# A helical minibinder on a Planctomycetota MPN domain

The surface covered here belongs to an MPN domain-containing protein from Planctomycetota. It takes in two helices and their neighbouring loops, where exposed nonpolar side chains lie among polar and charged ones. A 91-residue minibinder meets it mainly through its own third and fourth helices.

Target sequence: MLKLEIPNDIFADMLAQARAEAPIECCGILAGSGGRVEKLYKIANAESRNDHFMMEPEQQFAAVKDIRSASLDMLAIYHSHPETPARPSAEDIRLALTPGVVYLIVSLHGSNGGLAVKGFQIEDGNVTEVPVEVLQK

Starting binder: MLFLLLQSFLSYSDKEFEKDVKKMIKKIAKAEDEEESDKLTKKLFKKIYEEYKKAKENPDENNEKKIDAFRSFQQLFNVPNLREFGRALKQ

Here is the predicted structure of the unmutated complex.
């Protein structure tokens, strides 16, 4: 995937989730085609912690089923870092086992004390940044 | 890799739980259509998740390994074709 393209309204909704659930990590799935996101699946964090996340399995299952039914691709799995930078942790890297997706990190504690959103391709522990573009209508 | 991650989780669970899970997997492998497979697969994942929750409530060395095994296993739920998942579990 050359880049991840996110419509502004979906991006804003994802950020609203991250802000509303802080200091607990939020998570979810972005689906679409050709690297362009078309649908956001917000998924509850089953562990309710600020240092890692686990998608609630019934919601995760429902999202995967809906993506299949809609003939979309899973483009990204996202989670928030309420108090740390937009960089994958060792645990994030270890658990990056879903092939072909971008791992998107929404940090509420960026280098300027504000928002930072970054995408990563993670394969066999190797981390490569993927460009993330927010689309204006 | 799915079978290895599930086997890892089951290795930290008691024999009765493992027996029940294997029985459910056989039912998934025999499912006649996608709707039946999805229903059985959802039931299986709910059962495994309940076992994970019990481990979280009673932390010890074994249960911490079980928790970690579940986190890895869950990442493969993102595979979009659940009937192929059930058939792969049969092998």
């Amino acid at each position: 995937m050359l880049k991840l393209e996110i419509p502004n309204d979906i991006f804003a909704d994802m950020l609203a989730q991250a802000r509303a659930e802080a200091p607990i990590e939020c998570c979810g799935i972005l689906a679409g085609s050709g690297g362009r996101v078309e649908k956001l699946y917000k998924i509850a964090n089953a562990e309710s912690r600020n240092d890692h996340f686990m998608m609630e399995p019934e919601q995760q299952f429902a999202a995967v089923k809906d993506i299949r039914s809609a003939s979309l691709d899973m483009l990204a799995i996202y989670h928030s870092h309420p108090e740390t930078p937009a960089r994958p942790s060792a645990e994030d890297i270890r658990l990056a086992l879903t092939p072909g997706v971008v791992y998107l990190i929404v940090s509420l504690h960026g280098s300027n004390g504000g928002l930072a959103v970054k995408g990563f391709q993670i394969e066999d522990g190797n981390v490569t940044e993927v460009p993330v573009e927010v689309l204006q209508k | 890799m799915l079978f290895l991650l599930l086997q890892s989780f089951l290795s930290y669970s008691d024999k009765e739980f493992e027996k029940d899970v294997k029985k459910m997997i056989k039912k998934i492998a025999k499912a006649e259509d996608e709707e039946e497979s999805d229903k059985l697969t959802k039931k299986l994942f709910k059962k495994i998740y309940e076992e994970y929750k019990k481990a979280k409530e009673n932390p010890d060395e074994n249960n911490e390994k079980k928790i970690d095994a579940f986190r890895s296993f869950q990442q493969l739920f993102n595979v979009p074709n659940l009937r192929e998942f059930g058939r792969a579990l049969k092998q």

Every structure and every effect on binding described here is a computational prediction, not a measurement. Each step edits the best design so far and is compared with it.

## 1. Ser72Lys/Pro80Ile

The binder's Ser72 grazes target Arg94, Leu95 and Leu97, while the backbone of its Pro80 hydrogen-bonds to target Arg68. Where does the variant stand against the starting design?

Ahead, by prediction, and both edits are carried forward. Lys72 rests on Leu97, despite nearing the positive Arg94, while Ile80 only brushes Arg68. Binder Leu76 and Val79 also gain contact with target Leu97 and Pro99. Better coverage of this nonpolar loop may explain the gain, though neither edit can be credited alone.

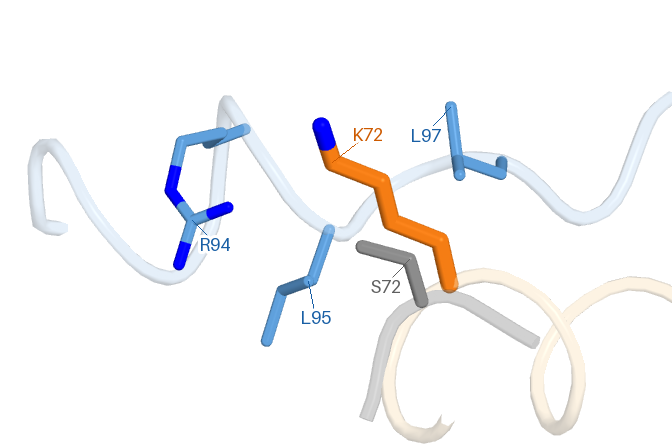
Ser72Lys beside target Arg94, Leu95 and Leu97, with the old side chain grey, the new one orange and target residues blue. The close-ups each come from a single predicted structure, whose polar contacts are dashed; a bond that most other predictions lack is treated as absent in the text.

## 2. Asp38Val/Asn78Gln

Binder Asp38 forms a salt bridge with target Lys65. Asn78 hydrogen-bonds to target Gln60 and Thr98 and lies against Met74. Do these edits leave the target held more firmly?

No, less firmly, the prediction says, and they are dropped. Val38 makes no lasting contact, and the longer Gln78 leans on target Met55 and Gln60 without the former hydrogen bonds. Either loss of polar pairing could be responsible.

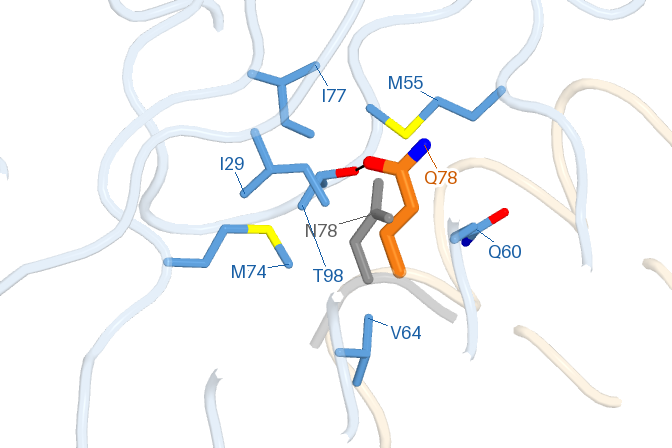
Asn78Gln with target Met55, Gln60, Met74 and Thr98 among the surrounding residues.

## 3. Phe45Ile

Phe45, on the binder's third helix, sits against target Pro57. Is complex formation favoured or disfavoured by isoleucine here?

It is predicted to be favoured, and Ile45 stays. It touches both Pro57 and target Phe61, and binder Phe70 now reaches Pro57 too. The compact, branched side chain probably fits this patch better than a broad ring.

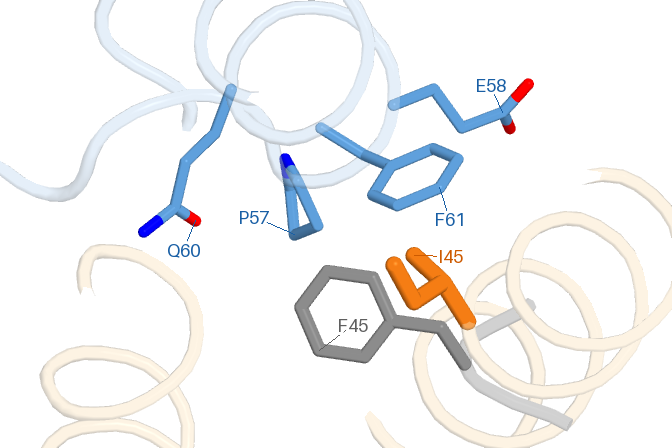
Phe45Ile near target Pro57, Glu58, Gln60 and Phe61.

## 4. Val79Gly

Binder Val79 rests on target Pro99. Where does the glycine variant stand relative to the best design so far?

Level in predicted binding, so valine remains. Gly79 loses the contact, which suggests that touching Pro99 contributes little.

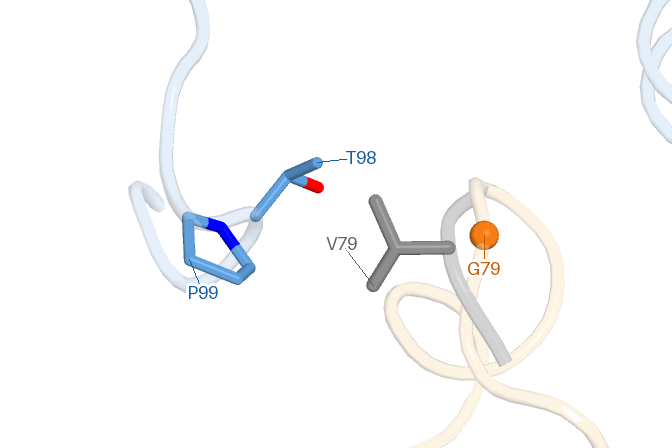
Val79Gly beside target Thr98 and Pro99.

## 5. Gln75Ala

Binder Gln75 lies along target Leu97 and makes a backbone hydrogen bond with Thr98. Is the target held more firmly with alanine?

No, about as firmly in the model, and the edit is set aside. Ala75 gives up Leu97 but keeps the backbone bond, which may matter more than the side chain.

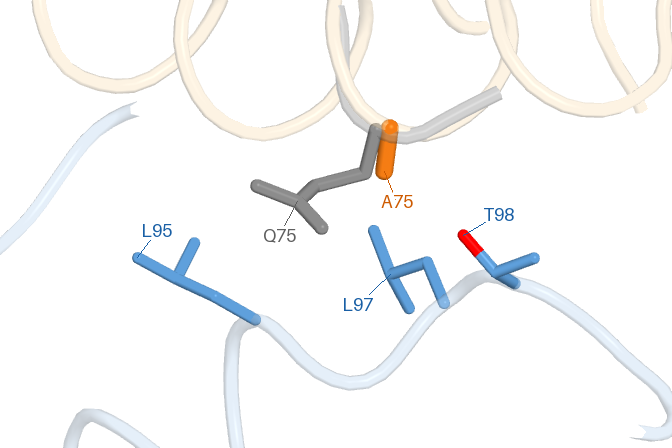
Gln75Ala near target Leu95, Leu97 and Thr98.

## 6. Tyr52Met/Gln74Thr

Binder Tyr52 hydrogen-bonds to target Glu47 and touches Met54. Gln74 also touches Met54, and hydrogen-bonds to Gln60 and the Met55 backbone. Does this pair favour or disfavour the complex?

Neither, as computed, and it is not kept. Met52 only skims Met54, and Thr74 retains just a backbone bond to Gln60. The contacts do not explain why so much can be lost without apparent cost.

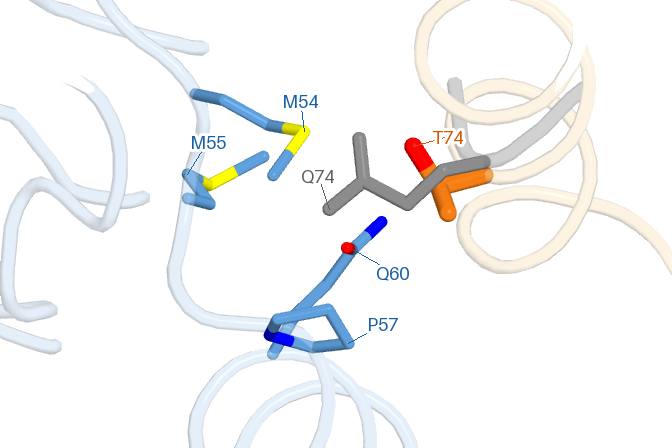
Gln74Thr among target Met54, Met55, Pro57 and Gln60.

## 7. Lys46Arg

Binder Lys46 makes only glancing contact with target Glu58. Where does arginine put the design?

Level with the best design so far, by prediction, so lysine stays. Arg46 forms a salt bridge with Glu58, but such a pair may gain little over contact with water.

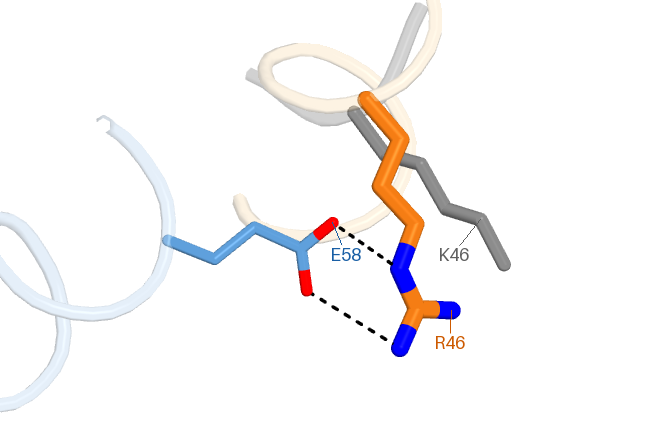
Lys46Arg beside target Glu58.

## 8. Ile25Ala

Ile25, on the binder's second helix, has no regular contact with the target. Does alanine make the hold firmer?

No, the modelled hold is about the same, and Ile25 remains. Alanine is also out of the target's reach, which probably accounts for the result.

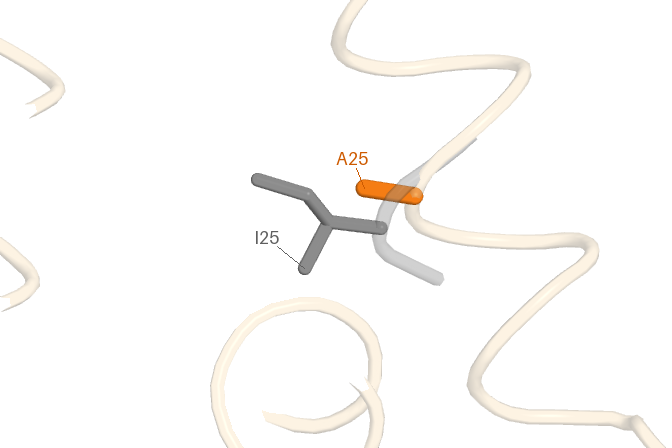
Ile25Ala, with no target residue close enough to draw.

## 9. Ile45Phe/Asn78His

Binder Ile45 touches target Pro57 and Phe61, and Asn78 hydrogen-bonds to Gln60 and Thr98. Is the complex favoured or disfavoured by rings at both positions?

Disfavoured, according to the prediction, and both edits are discarded. Phe45 scarcely reaches Phe61, while His78 contacts target Val64, Met74 and Thr98 without asparagine's hydrogen bonds. Undoing step 3 plausibly costs something, so histidine's share is uncertain.

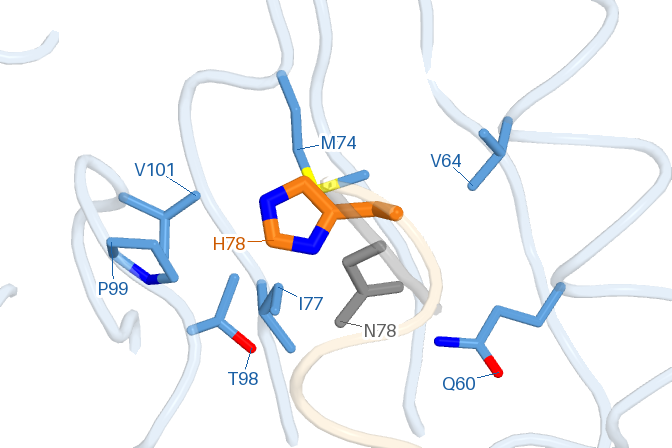
Asn78His with target Gln60, Val64, Met74 and Thr98 among its neighbours.

## 10. Lys42Glu

Binder Lys42 lies against target Phe61. Where does reversing its charge leave the design?

Ahead in predicted binding, and Glu42 is carried forward. It still touches Phe61, and no new contact explains the gain. Target Lys65 is nearby, however, so replacing a positive charge with a negative one may improve the local electrostatics.

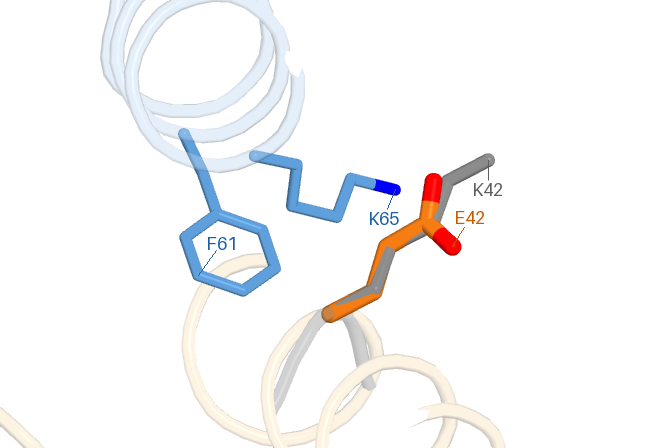
Lys42Glu beside target Phe61 and Lys65.

## 11. Gln74Met/Gly86Leu

Binder Gln74 touches target Met54 and hydrogen-bonds to Met55 and Gln60, whereas Gly86, on the fifth helix, is clear of the target. Do these edits bring a firmer hold?

No, the computed hold is much the same, and neither is kept. Met74 on the binder keeps the backbone bond to Gln60 and meets Pro57, perhaps trading polar contact for nonpolar. Leu86 stays off the interface.

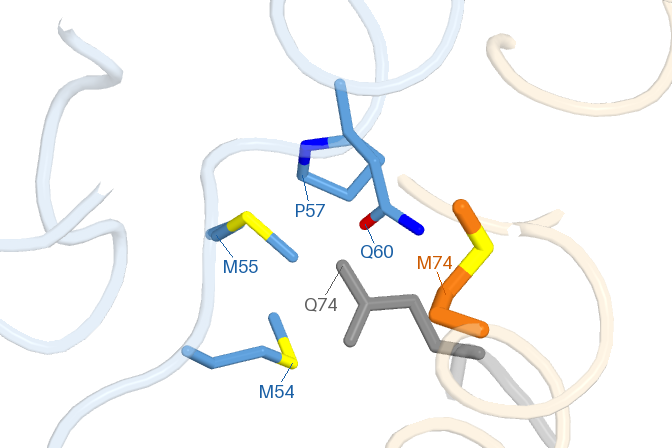
Gln74Met among target Met54, Met55, Pro57 and Gln60.

## 12. Lys56Glu/Asp68Ser

Binder Lys56 brushes target Glu47, and Asp68 forms a salt bridge with target Arg94. Is complex formation favoured or disfavoured?

Neither, in the model, so the pair is left behind. Glu56 on the binder brings a like charge near Glu47, and Ser68 loses the bridge. These charge pairings appear to carry little weight.

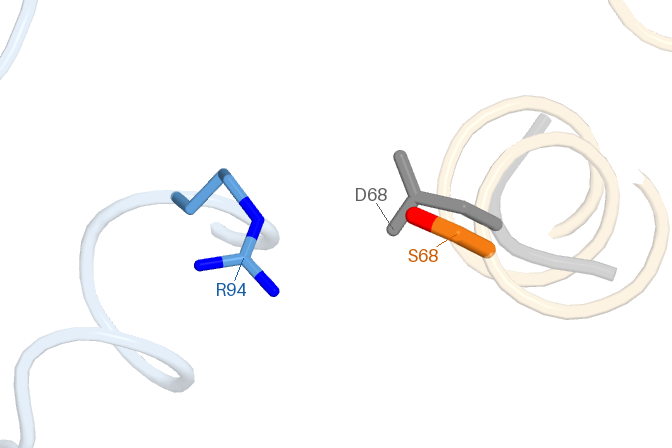
Asp68Ser beside target Arg94.

## 13. Glu42Asp/Gln75Glu

Binder Glu42 touches target Phe61. Gln75 rests on Leu95 and Leu97, with a backbone bond to Thr98. Where does this variant stand?

Level, as predicted, and it is not adopted. Asp42 keeps Phe61 and forms a salt bridge with Lys65, while Glu75 adds hydrogen bonds to target Thr98 and Tyr103. The cost of stripping water from charged groups may offset the new bonds.

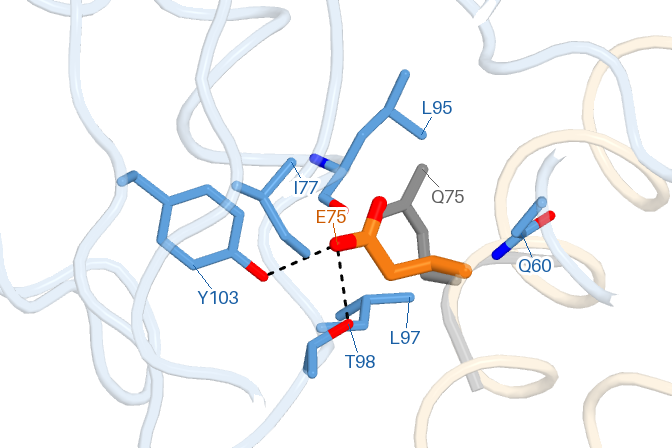
Gln75Glu near target Leu95, Leu97, Thr98 and Tyr103.

## 14. Gln74Met

Binder Gln74, which contacts target Met54, Met55 and Gln60, is now edited alone. Is the target held more firmly?

No, just as firmly by prediction, and glutamine stays. Methionine again reaches Pro57 and keeps the backbone bond to Gln60. Since threonine was also tolerated in step 6, glutamine's side-chain bonds seem dispensable in these designs.

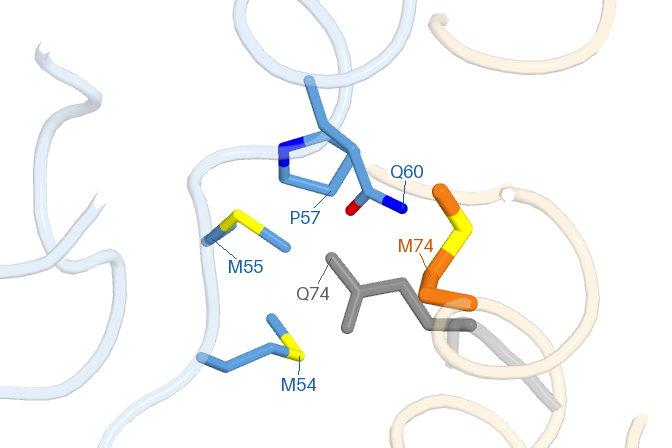
Gln74Met beside target Met54, Met55, Pro57 and Gln60.

## 15. Asn81Ser

Asn81 sits in the loop after the binder's fourth helix, without a persistent target contact. Does serine favour or disfavour the complex?

Neither, the calculation suggests, and Asn81 remains. Ser81 makes no contact either, so the target probably sees little difference.

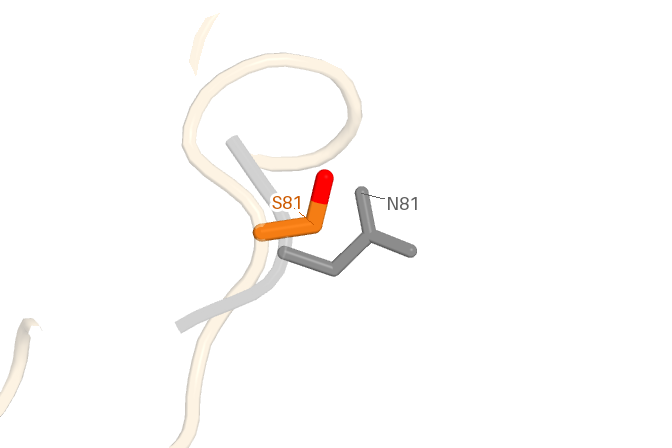
Asn81Ser, with no target residue near enough to show.

## 16. Phe77Leu

Binder Phe77 lightly touches target Gln60 and Val64. Where does leucine leave the design?

Level in modelled binding, so phenylalanine stays. Leu77 settles against Gln60, and either nonpolar side chain seems adequate here.

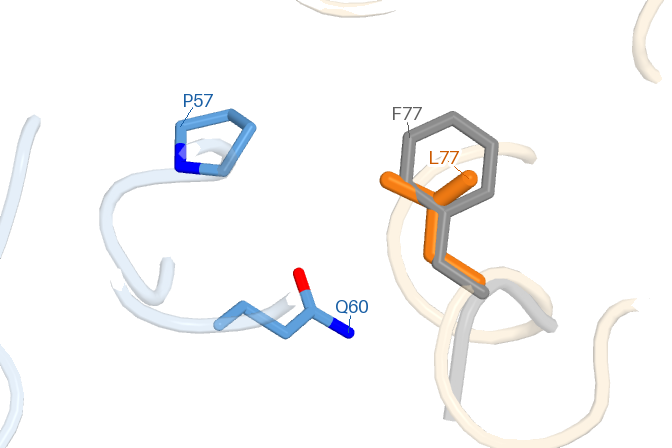
Phe77Leu near target Pro57 and Gln60.

## 17. Tyr49Trp/Phe85Gln

Binder Tyr49 lies against target Glu56 and Pro57, while Phe85 has no stable contact with the target. Do these edits leave it held more firmly?

Yes, more firmly in the prediction, and both are carried forward. Trp49 spans target Ala46, Met54 and Pro57 and hydrogen-bonds to Glu56. Binder Phe77 also gains Pro57, and Ile80 gains Phe61. The larger ring is a plausible cause, since Gln85 stays off the interface, but the edits are not tested separately.

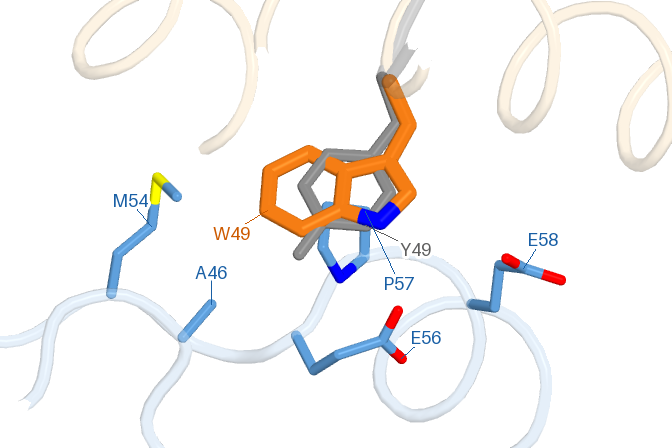
Tyr49Trp among target Ala46, Met54, Glu56, Pro57 and Glu58.

## 18. Gln74Met/Asn81Ser

Binder Gln74 still contacts target Met54, Met55 and Gln60, and Asn81 still has no partner. With Trp49 and Gln85 in place, is the complex favoured or disfavoured by this pair?

It is predicted to be disfavoured, and the pair is dropped. Methionine meets Pro57 as before, and Ser81 touches nothing. Binder Phe77, however, loses Pro57 and Gln60, and Ile80 loses Phe61. Each edit was neutral alone earlier, so either their combination or their new surroundings may disturb the packing.

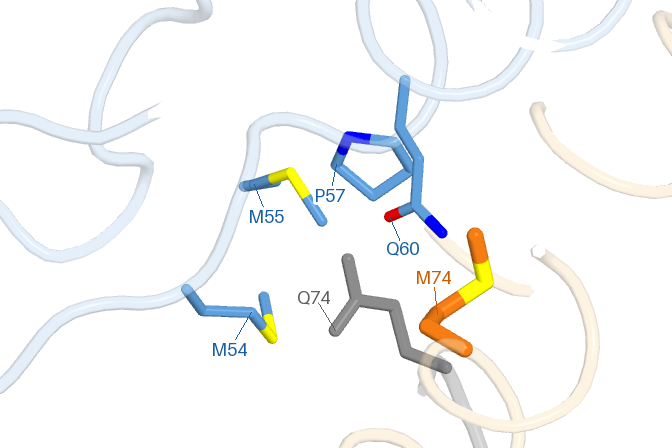
Gln74Met with target Met54, Met55, Pro57 and Gln60.

## The resulting design

The best design overall comes from step 17 and carries Lys42Glu/Phe45Ile/Tyr49Trp/Ser72Lys/Pro80Ile/Phe85Gln. Its interface is confidently modelled, and it is predicted to bind far better than the starting design.

Final binder: MLFLLLQSFLSYSDKEFEKDVKKMIKKIAKAEDEEESDKLTEKLIKKIWEEYKKAKENPDENNEKKIDAFRKFQQLFNVINLREQGRALKQ

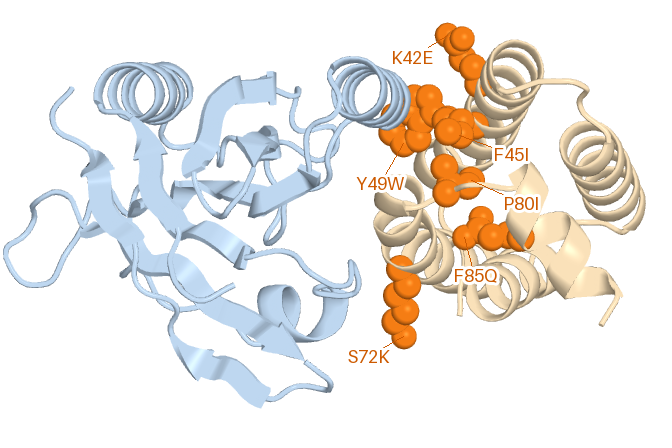
The whole final complex, with the target pale blue, the binder pale orange and side chains that differ from the start as orange spheres.

## What this target wants

The predictions favour well-fitted nonpolar cover over target Met54, Pro57 and Phe61. On the binder, that means isoleucine rather than phenylalanine at 45 and probably tryptophan at 49, supported by Phe70, Phe77 and Ile80. Binder Lys72 and Leu76 cover target Leu97, although the benefit of Lys72 is not separated from that of Ile80.

Near target Lys65 and Arg68, the predictions favour acidic binder residues. Glutamate at 42 outperforms lysine and forms a salt bridge with Lys65 in the final model, while Glu34 and Asp38 pair with Arg68. At binder position 78, asparagine's short amide links target Gln60 and Thr98. Both variants with a larger residue there fare worse, though each carries a second edit. Binder Arg71, never edited, pairs with target Glu47 and hydrogen-bonds to His52.

Binder positions 46, 68, 75 and 79 appear tolerant, and extra salt bridges or hydrogen bonds do not guarantee a predicted gain. The predictions argue against restoring Lys42 or Phe45, and suggest caution in removing Asp38 or enlarging Asn78. They also favour keeping Gln74 and Asn81 in the final design, since edits that are neutral separately can prove costly together in a changed interface.